The target is a PilZ domain-containing protein from the TACK group of archaea, and the sequence used may represent only one of its domains. Its binding site centers on a helix with both hydrophobic and charged side chains, bordered by other helical and loop residues.

Target sequence: MTSNNDIDAAKNEIIIFNMGKGCVFDFPVEFYNRYLKGKIKLINPKILYRGEKISSLGRVRLFVDPEKASELKVWLAILLSENEKYFLTEIEMP

The starting design is a helical minibinder of 92 residues: GLTIDEILKRLMEGDPDEIEKFFKTLKRIQEDLGPDDQEKPVKEIEELLKELKKTKDKKDQEEIKEELAPFLREYIEELKKPMKEEIEKLNQ

Predicted structure:
């Protein structure tokens, strides 16, 4: 799988890569800092990539085990039902 | 994408076991948020899920699902305020 740095993700796009061993979540760095940074202990992710940017173009990529990934997906859906700025894209990996 | 409306639509169209998994996920989210003063329809959902699991007739299952969906939506709505409060606390 190529790094998300090699893919033009939309500025407000949250990408979920569904895999057999869990999920990779790719967030705008602004989203991560505002909504996830304080929750990180509960999610217990493996941080795969974290870009620091002056702009909102940076990304944070996390690997999350299957059960916590399911919880995070529902949490995100609830959060984003009140926030029209961001949208979720799910991709199934072979 | 992945929205609450799309999740609930697919849950009501699918396997009753998936509805139970979704409910358990909501309970885990609630547990992670800690106690609050909002009533949640946990008991009502549990009773309907017990009835759904005992029911073999598809028409009867659909009637139970119709009753179940608004309680699941209510549960989701009641989680929004404590989620917002938790995010605000963590950003202080």
């Amino acid at each position: 799988m190529t790094s998300n740095n090699d893919i033009d993700a939309a500025k407000n796009e949250i990408i979920i890569f569904n895999m057999g061993k869990g999920c990779v979540f790719d967030f705008p760095v602004e989203f991560y800092n505002r909504y996830l940074k304080g929750k990180i202990k509960l999610i217990n992710p493996k941080i795969l990539y974290r870009g620091e940017k002056i702009s909102s173009l940076g990304r944070v990529r996390l690997f999350v085990d299957p059960e916590k990934a399911s919880e995070l997906k529902v949490w995100l859906a609830i959060l984003l039902s009140e926030n029209e700025k961001y949208f979720l894209t799910e991709i199934e990996m072979p | 994408g992945l929205t609450i409306d799309e999740i609930l639509k697919r849950l009501m169209e699918g396997d009753p076991d998936e509805i139970e998994k979704f409910f358990k996920t909501l309970k885990r989210i609630q547990e992670d948020l800690g106690p609050d003063d909002q009533e949640k329809p946990v008991k009502e959902i549990e009773e309907l899920l017990k009835e759904l699991k005992k029911t073999k007739d598809k028409k009867d299952q659909e009637e139970i699902k119709e009753e179940l969906a608004p309680f699941l939506r209510e549960y989701i709505e009641e989680l929004k305020k404590p989620m917002k409060e938790e995010i605000e606390k963590l950003n202080q």

Every structure and outcome described here comes from computation rather than measurement. All substitutions are in the binder, and each variant is made from and compared with the baseline, the best design so far.

## Variant 1: L26F and I87N

Compared with the baseline, L26F with I87N is predicted to produce much looser binding. Binder L26, in helix 2, grazes target V74 and I78, while I87, in helix 4, rests against target Y35. The variant cannot be placed reliably on the target. Phenylalanine may crowd the first site, or polar asparagine may suit the aromatic second site poorly.

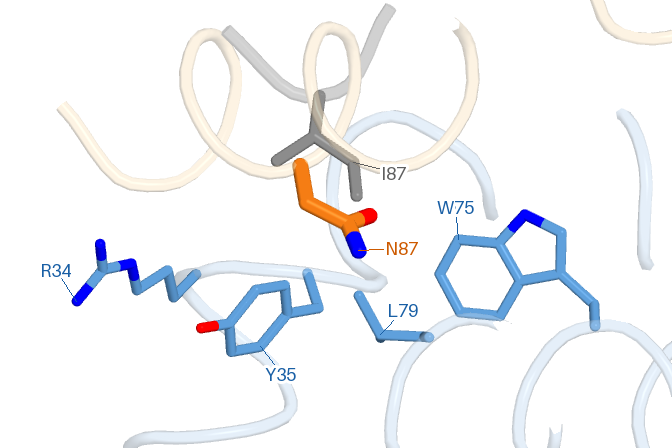
I87N is overlaid on the earlier pose near target Y35 and W75, with the old side chain gray, the new one orange and target residues blue. Only one of the repeated predictions is pictured each time, with dashes for its possible hydrogen bonds; a bond that most other predictions lack is treated as absent in the text.

## Variant 2: I4S and I29F

For I4S with I29F, the likely result is much worse binding. Binder I4, in helix 1, contacts target A77 and I78, and I29, in helix 2, lies against target V74 and W75. No dependable bound structure emerges. Serine gives up hydrophobic surface and phenylalanine demands more room, so either could be responsible.

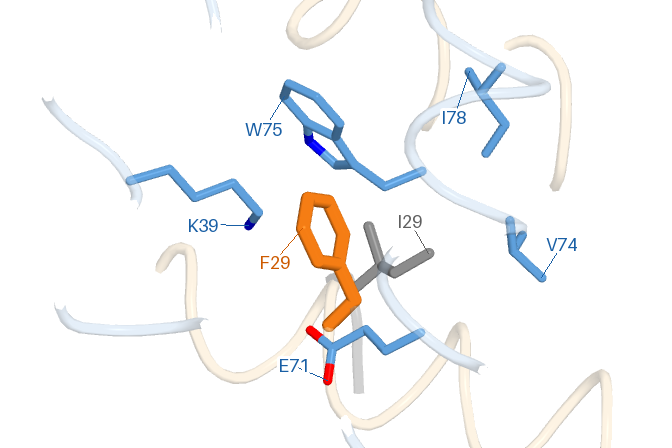
I29F is overlaid on the earlier pose beside target V74 and W75.

## Variant 3: L26F and L90F

L26F with L90F is predicted to weaken binding greatly. Both binder leucines make only light contact, L26 with target V74 and I78, and L90 with target G38 in a loop. With phenylalanines there, the binding mode is unresolved, suggesting that light contact need not mean room for a ring.

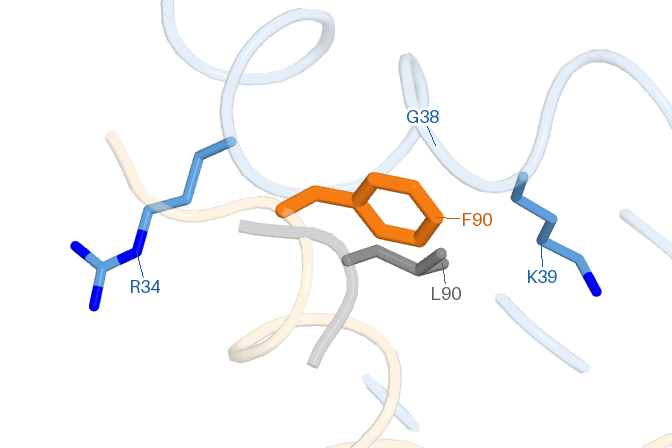
L90F is overlaid on the earlier pose near target G38 and K39.

## Variant 4: T25A and D32S

Under T25A and D32S, the interface is expected to become stronger. In binder helix 2, T25 contacts target E71 and V74, whereas alanine keeps only V74. Binder D32 touches target L42 but holds a negative charge near target E71, while neutral serine just brushes target K39 and E71.

Binder I4, L26 and R28 gain contacts with target S81, V74 and E71, respectively, although binder M83 loses target L79. Less repulsion and less bulk may let the helix settle more comfortably, but their contributions cannot be separated. This variant becomes the baseline.

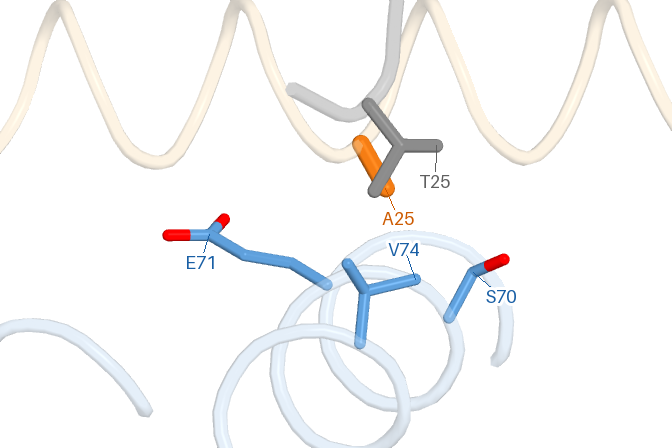
T25A is shown with target S70, E71 and V74.

## Variant 5: R28Q and K80E

The variant with R28Q and K80E looks, in the model, like a worse binder than the baseline. Binder R28 lies against target E71, which glutamine hardly reaches. In helix 4, K80 forms a salt bridge with target E82. Glutamate instead contacts target I78 and hydrogen bonds to target S81, but sets a like charge beside E82. Losing positive charge opposite these acidic residues plausibly outweighs the new contacts.

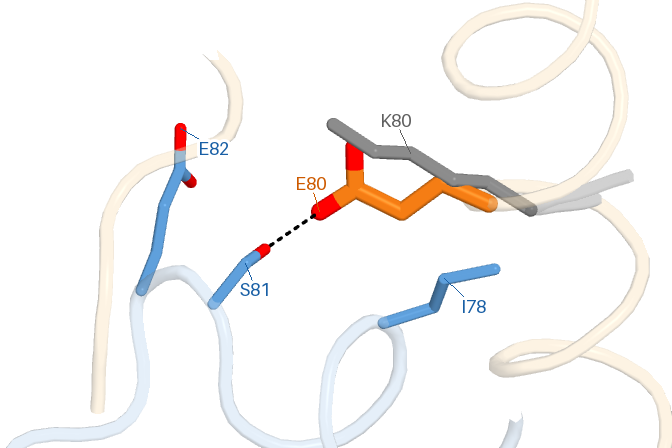
K80E is shown with target I78, S81 and E82.

## Variant 6: I29Y and L90Y

I29Y with L90Y is computed to be highly unfavorable for binding. Binder I29 sits against target V74 and W75, and L90 now rests on target G38. The variant has no trustworthy docked position. Tyrosine brings a rigid ring and a hydroxyl group, which one or both sites may be unable to accommodate.

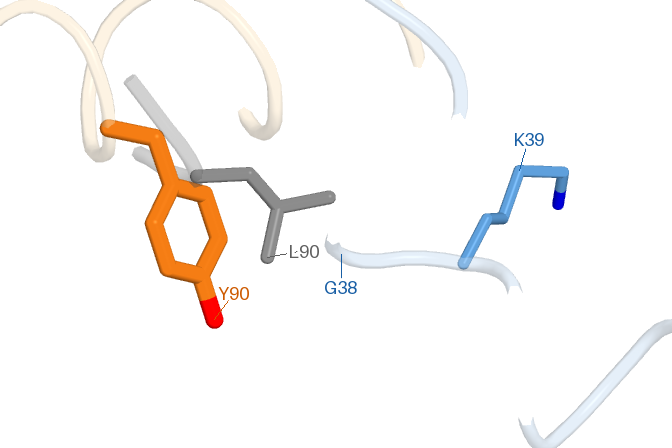
L90Y is overlaid on the earlier pose beside target G38 and K39.

## Variant 7: G1S and K24N

G1S with K24N gives predicted binding about equivalent to the baseline. Binder G1, at the N terminus, skims target L80, N83 and Y86. Serine contacts target L80 and hydrogen bonds to its backbone, while binder position 24 has no lasting target contact with either side chain. The added hydrogen bond brings no evident net gain, and the baseline stands.

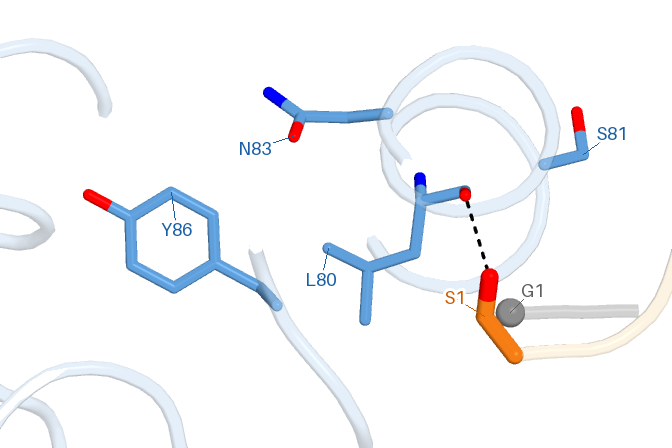
G1S is shown with target L80, S81, N83 and Y86.

## Variant 8: I4Y and M83F

Much worse binding is likely with I4Y and M83F. In the baseline, binder I4 meets target S81, and M83, in helix 4, nestles against target W75 and I78. The variant's placement is uncertain. Flexible methionine may follow this surface better than phenylalanine, although tyrosine at position 4 could also be at fault.

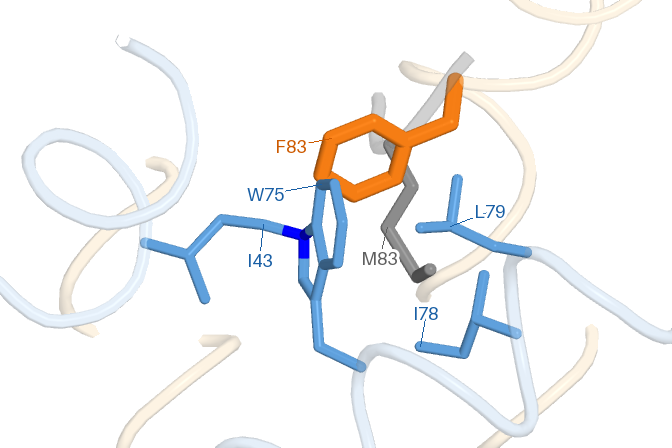
M83F is shown with target W75, I78 and L79.

## Variant 9: K80N and I87K

K80N with I87K is predicted to weaken binding sharply, leaving no reliable complex. Asparagine cannot reproduce the salt bridge from binder K80 to target E82. Lysine introduces a charge where binder I87 meets target Y35 and W75, a patch that probably prefers a nonpolar partner.

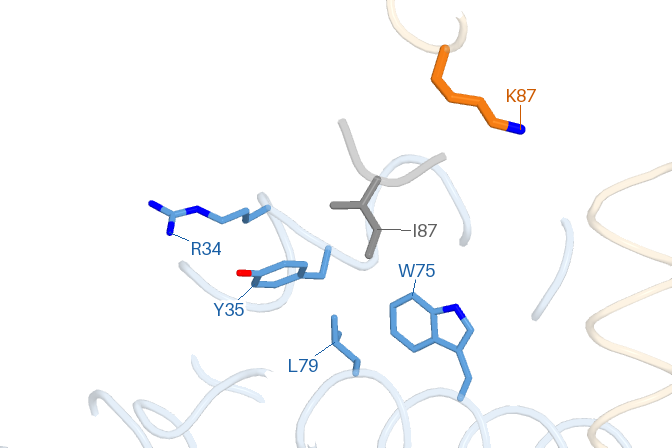
I87K is overlaid on the earlier pose near target Y35 and W75.

## Variant 10: L2W and L26A

With L2W and L26A, the modelled interface becomes much weaker. Binder L2, in the N-terminal loop, only grazes target S81, whereas tryptophan reaches target K73, A77, L88 and E90. Meanwhile, shortening binder L26 to alanine nearly removes its contact with target V74. That central contact may matter more than the new peripheral ones, or the tryptophan may itself fit awkwardly.

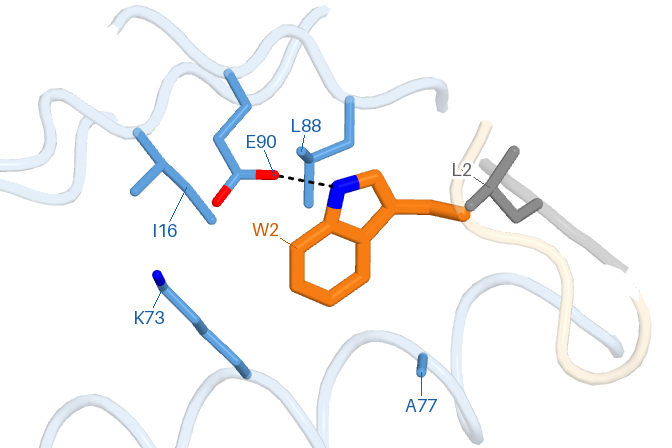
L2W is shown with target K73, A77, L88 and E90, with the old binder laid onto the new pose.

## Variant 11: A25P and I76Y

The variant carrying A25P and I76Y is predicted to be a far worse binder, with no clear binding mode. Binder A25 contacts target V74, and I76, in helix 4, contacts target I78. Proline lacks the backbone NH needed for helical hydrogen bonding and may distort helix 2, while tyrosine may crowd target I78.

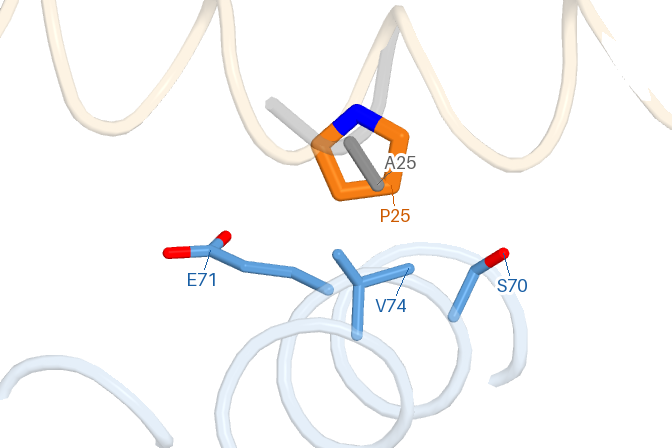
A25P is overlaid on the earlier pose near target S70, E71 and V74.

## Variant 12: K80E and N91S

K80E with N91S is computed to be strongly unfavorable. Binder K80 again loses the charge that pairs with target E82, and N91, which lightly touches target N33 and R34, is shortened. The complex can no longer be modelled with confidence. K80E still allows a bound structure in variant 5, so charge reversal alone may not explain the severity.

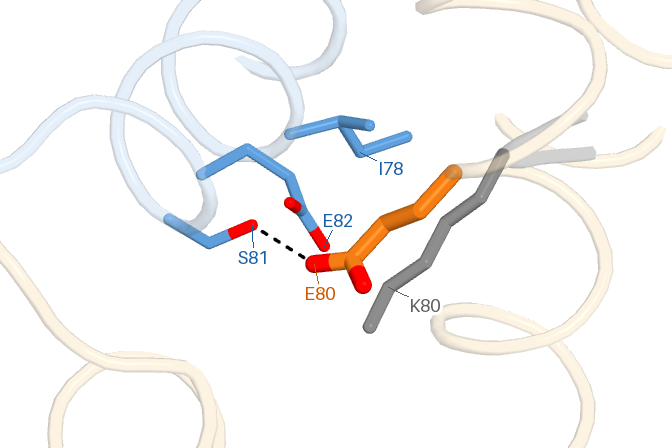
K80E is shown near target I78, S81 and E82.

## Variant 13: I29T and S32H

I29T with S32H yields much looser predicted binding and no settled position on the target. Threonine keeps the branching of binder I29 but offers target V74 and W75 less hydrophobic surface. Histidine adds bulk where binder S32 just reaches target K39 and E71. Either could disturb the seating of helix 2.

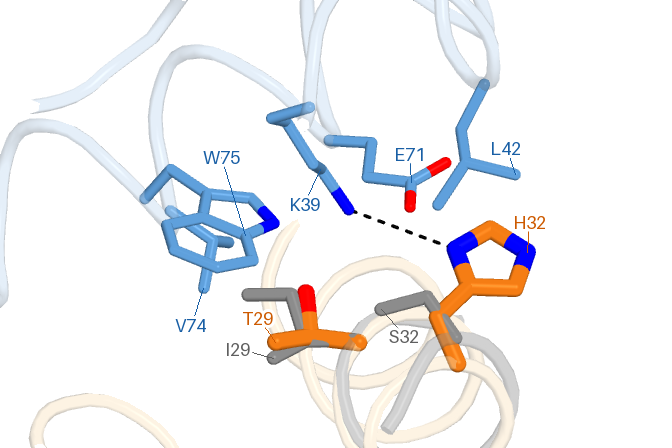
I29T and S32H are shown with target K39, L42, E71, V74 and W75.

## Variant 14: I76Q and I87A

For I76Q with I87A, expect much worse binding in the model. Glutamine preserves the contact of binder I76 with target I78, but alanine at 87 keeps only target Y35 and loses W75. The binder shifts, gaining contacts through L2 and I4 while its I7 leaves target A77 and its L26 leaves target V74. Reduced hydrophobic anchoring by helix 4 is a plausible cause.

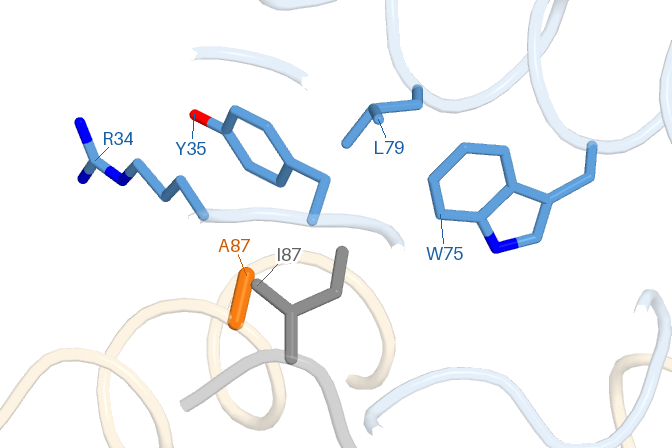
I87A is shown with target Y35, W75 and L79.

## Variant 15: T3S and V42I

T3S with V42I is predicted to strengthen binding. Threonine and serine at binder position 3 both skim target S81, and position 42, in binder helix 3, makes no persistent target contact with either side chain. These local contacts do not explain the gain.

Elsewhere, binder G1 gains backbone hydrogen bonds with target N83 and Y86, and binder I29 adds contact with target E71. The substitutions may act indirectly, through terminal flexibility or internal packing. Both are carried forward in the new baseline.

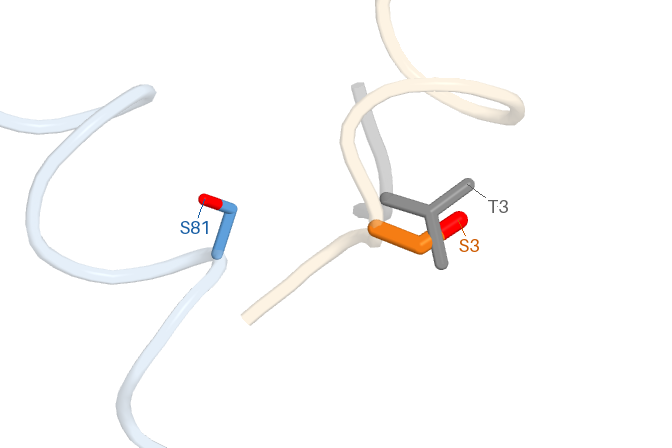
T3S is shown beside target S81.

## Variant 16: F22Y and A25Q

Under F22Y and A25Q, the interface is expected to become far weaker. Binder F22 and A25 both lie against target V74, and the variant cannot be docked convincingly. An added hydroxyl and a longer, polar side chain probably make a poorer enclosure for this valine.

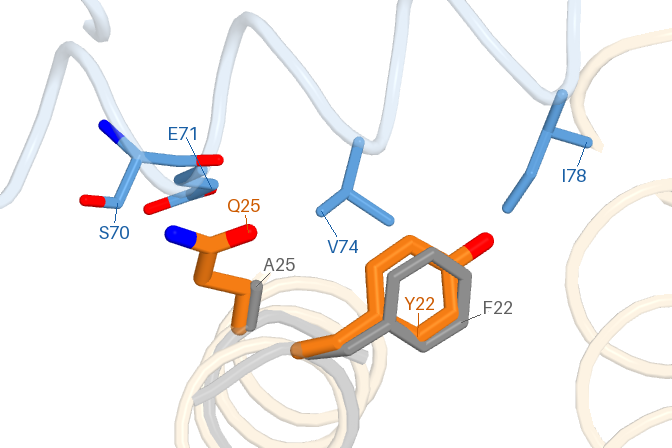
F22Y and A25Q are overlaid on the earlier pose near target E71, V74 and I78.

## Variant 17: G1A and L2F

In the model, the variant with G1A and L2F looks like a much worse binder. Binder G1 bonds to the backbone of target N83 and Y86, and L2 brushes target S81. Neither replacement holds a lasting contact, and binder I29 loses target E71. The terminus may need glycine's flexibility, or phenylalanine may draw it away.

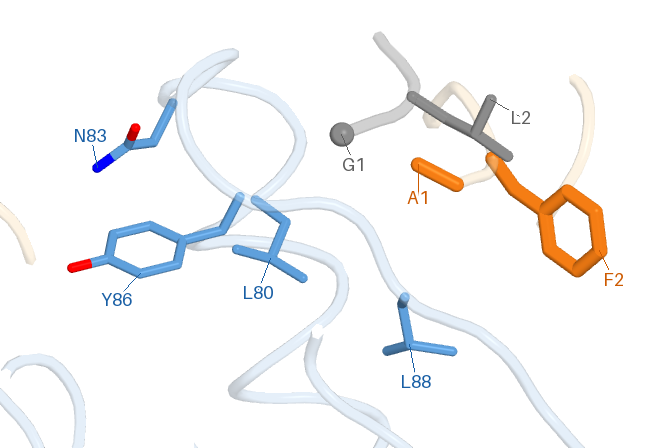
G1A and L2F are shown with target L80, N83, Y86 and L88.

## Variant 18: L2P and L26R

L2P with L26R is predicted to be very unfavorable, and the bound arrangement is undetermined. Proline restricts the binder's terminal loop near target S81. Arginine puts a long, charged side chain where binder L26 meets target V74, probably a poor match for that nonpolar surface.

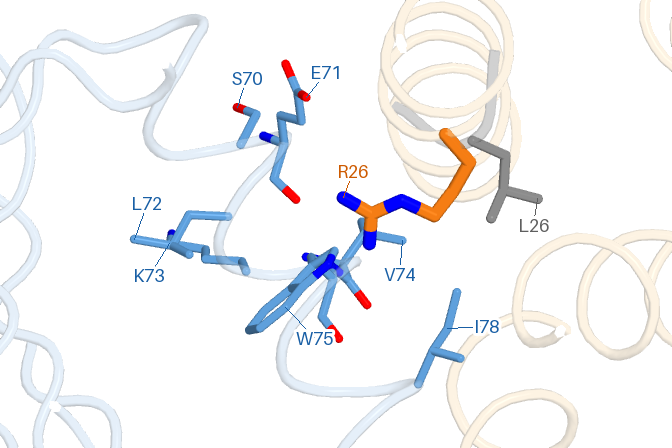
L26R is overlaid on the earlier pose near target E71, V74, W75 and I78.

## Variant 19: E18D and D36K

E18D with D36K produces essentially equivalent predicted binding. Binder position 18, in helix 2, and position 36, in a loop, have no stable target contact before or after. This probably explains why even a charge reversal is tolerated. The baseline is retained.

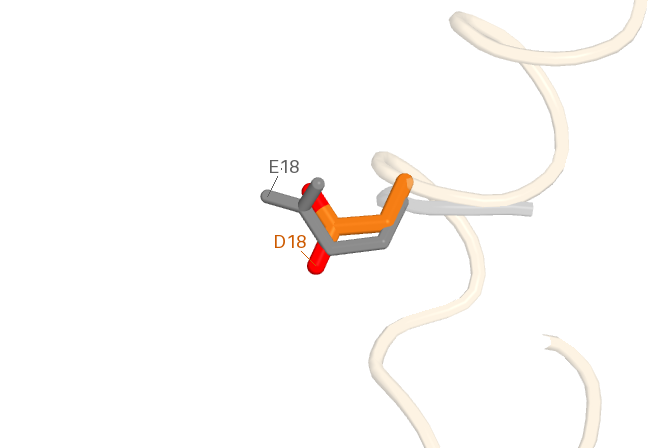
E18D is shown with no target residue close enough to draw.

## The resulting design

The best design combines T25A and D32S from variant 4 with T3S and V42I from variant 15. Its interface is modelled with confidence, and it is predicted to bind far better than the starting design.

Final sequence: GLSIDEILKRLMEGDPDEIEKFFKALKRIQESLGPDDQEKPIKEIEELLKELKKTKDKKDQEEIKEELAPFLREYIEELKKPMKEEIEKLNQ

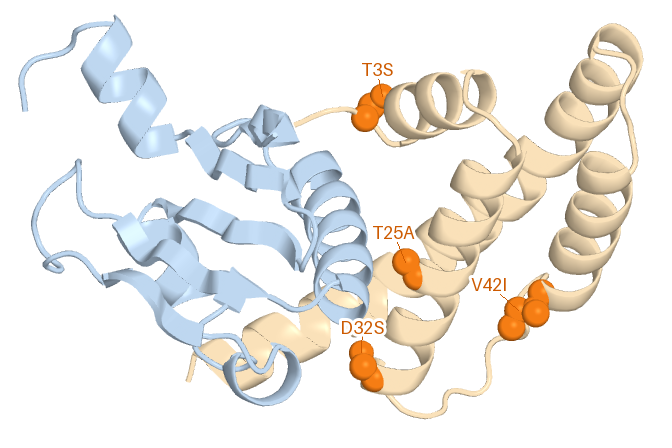
The final complex shows the target in pale blue, the binder in pale orange and side chains that differ from the start as orange spheres.

The predictions favor a closely fitted hydrophobic center. Binder F22, a small A25, and aliphatic L26 and I29 surround target V74, with I29 also reaching target W75. From binder helix 4, I76 and flexible M83 cover target I78, while I87 spans target Y35 and W75. Binder I4, I7, L90 and N91 line the edges.

Around that center, the predictions favor complementary charge. Binder R28 forms salt bridges with target E67 and E71, despite lying near target K68, and binder K80 and K84 pair with target E82. A small, neutral residue appears to suit binder position 32, and glycine at position 1 allows backbone pairing with target N83 and Y86.

Because substitutions are tested in pairs, preferences at individual positions remain inferences. Taken together, the predictions argue against acidic side chains facing target E71 or E82, proline in helix 2, new aromatic bulk at the interface, and shorter or more polar replacements for binder L26, I29 and I87.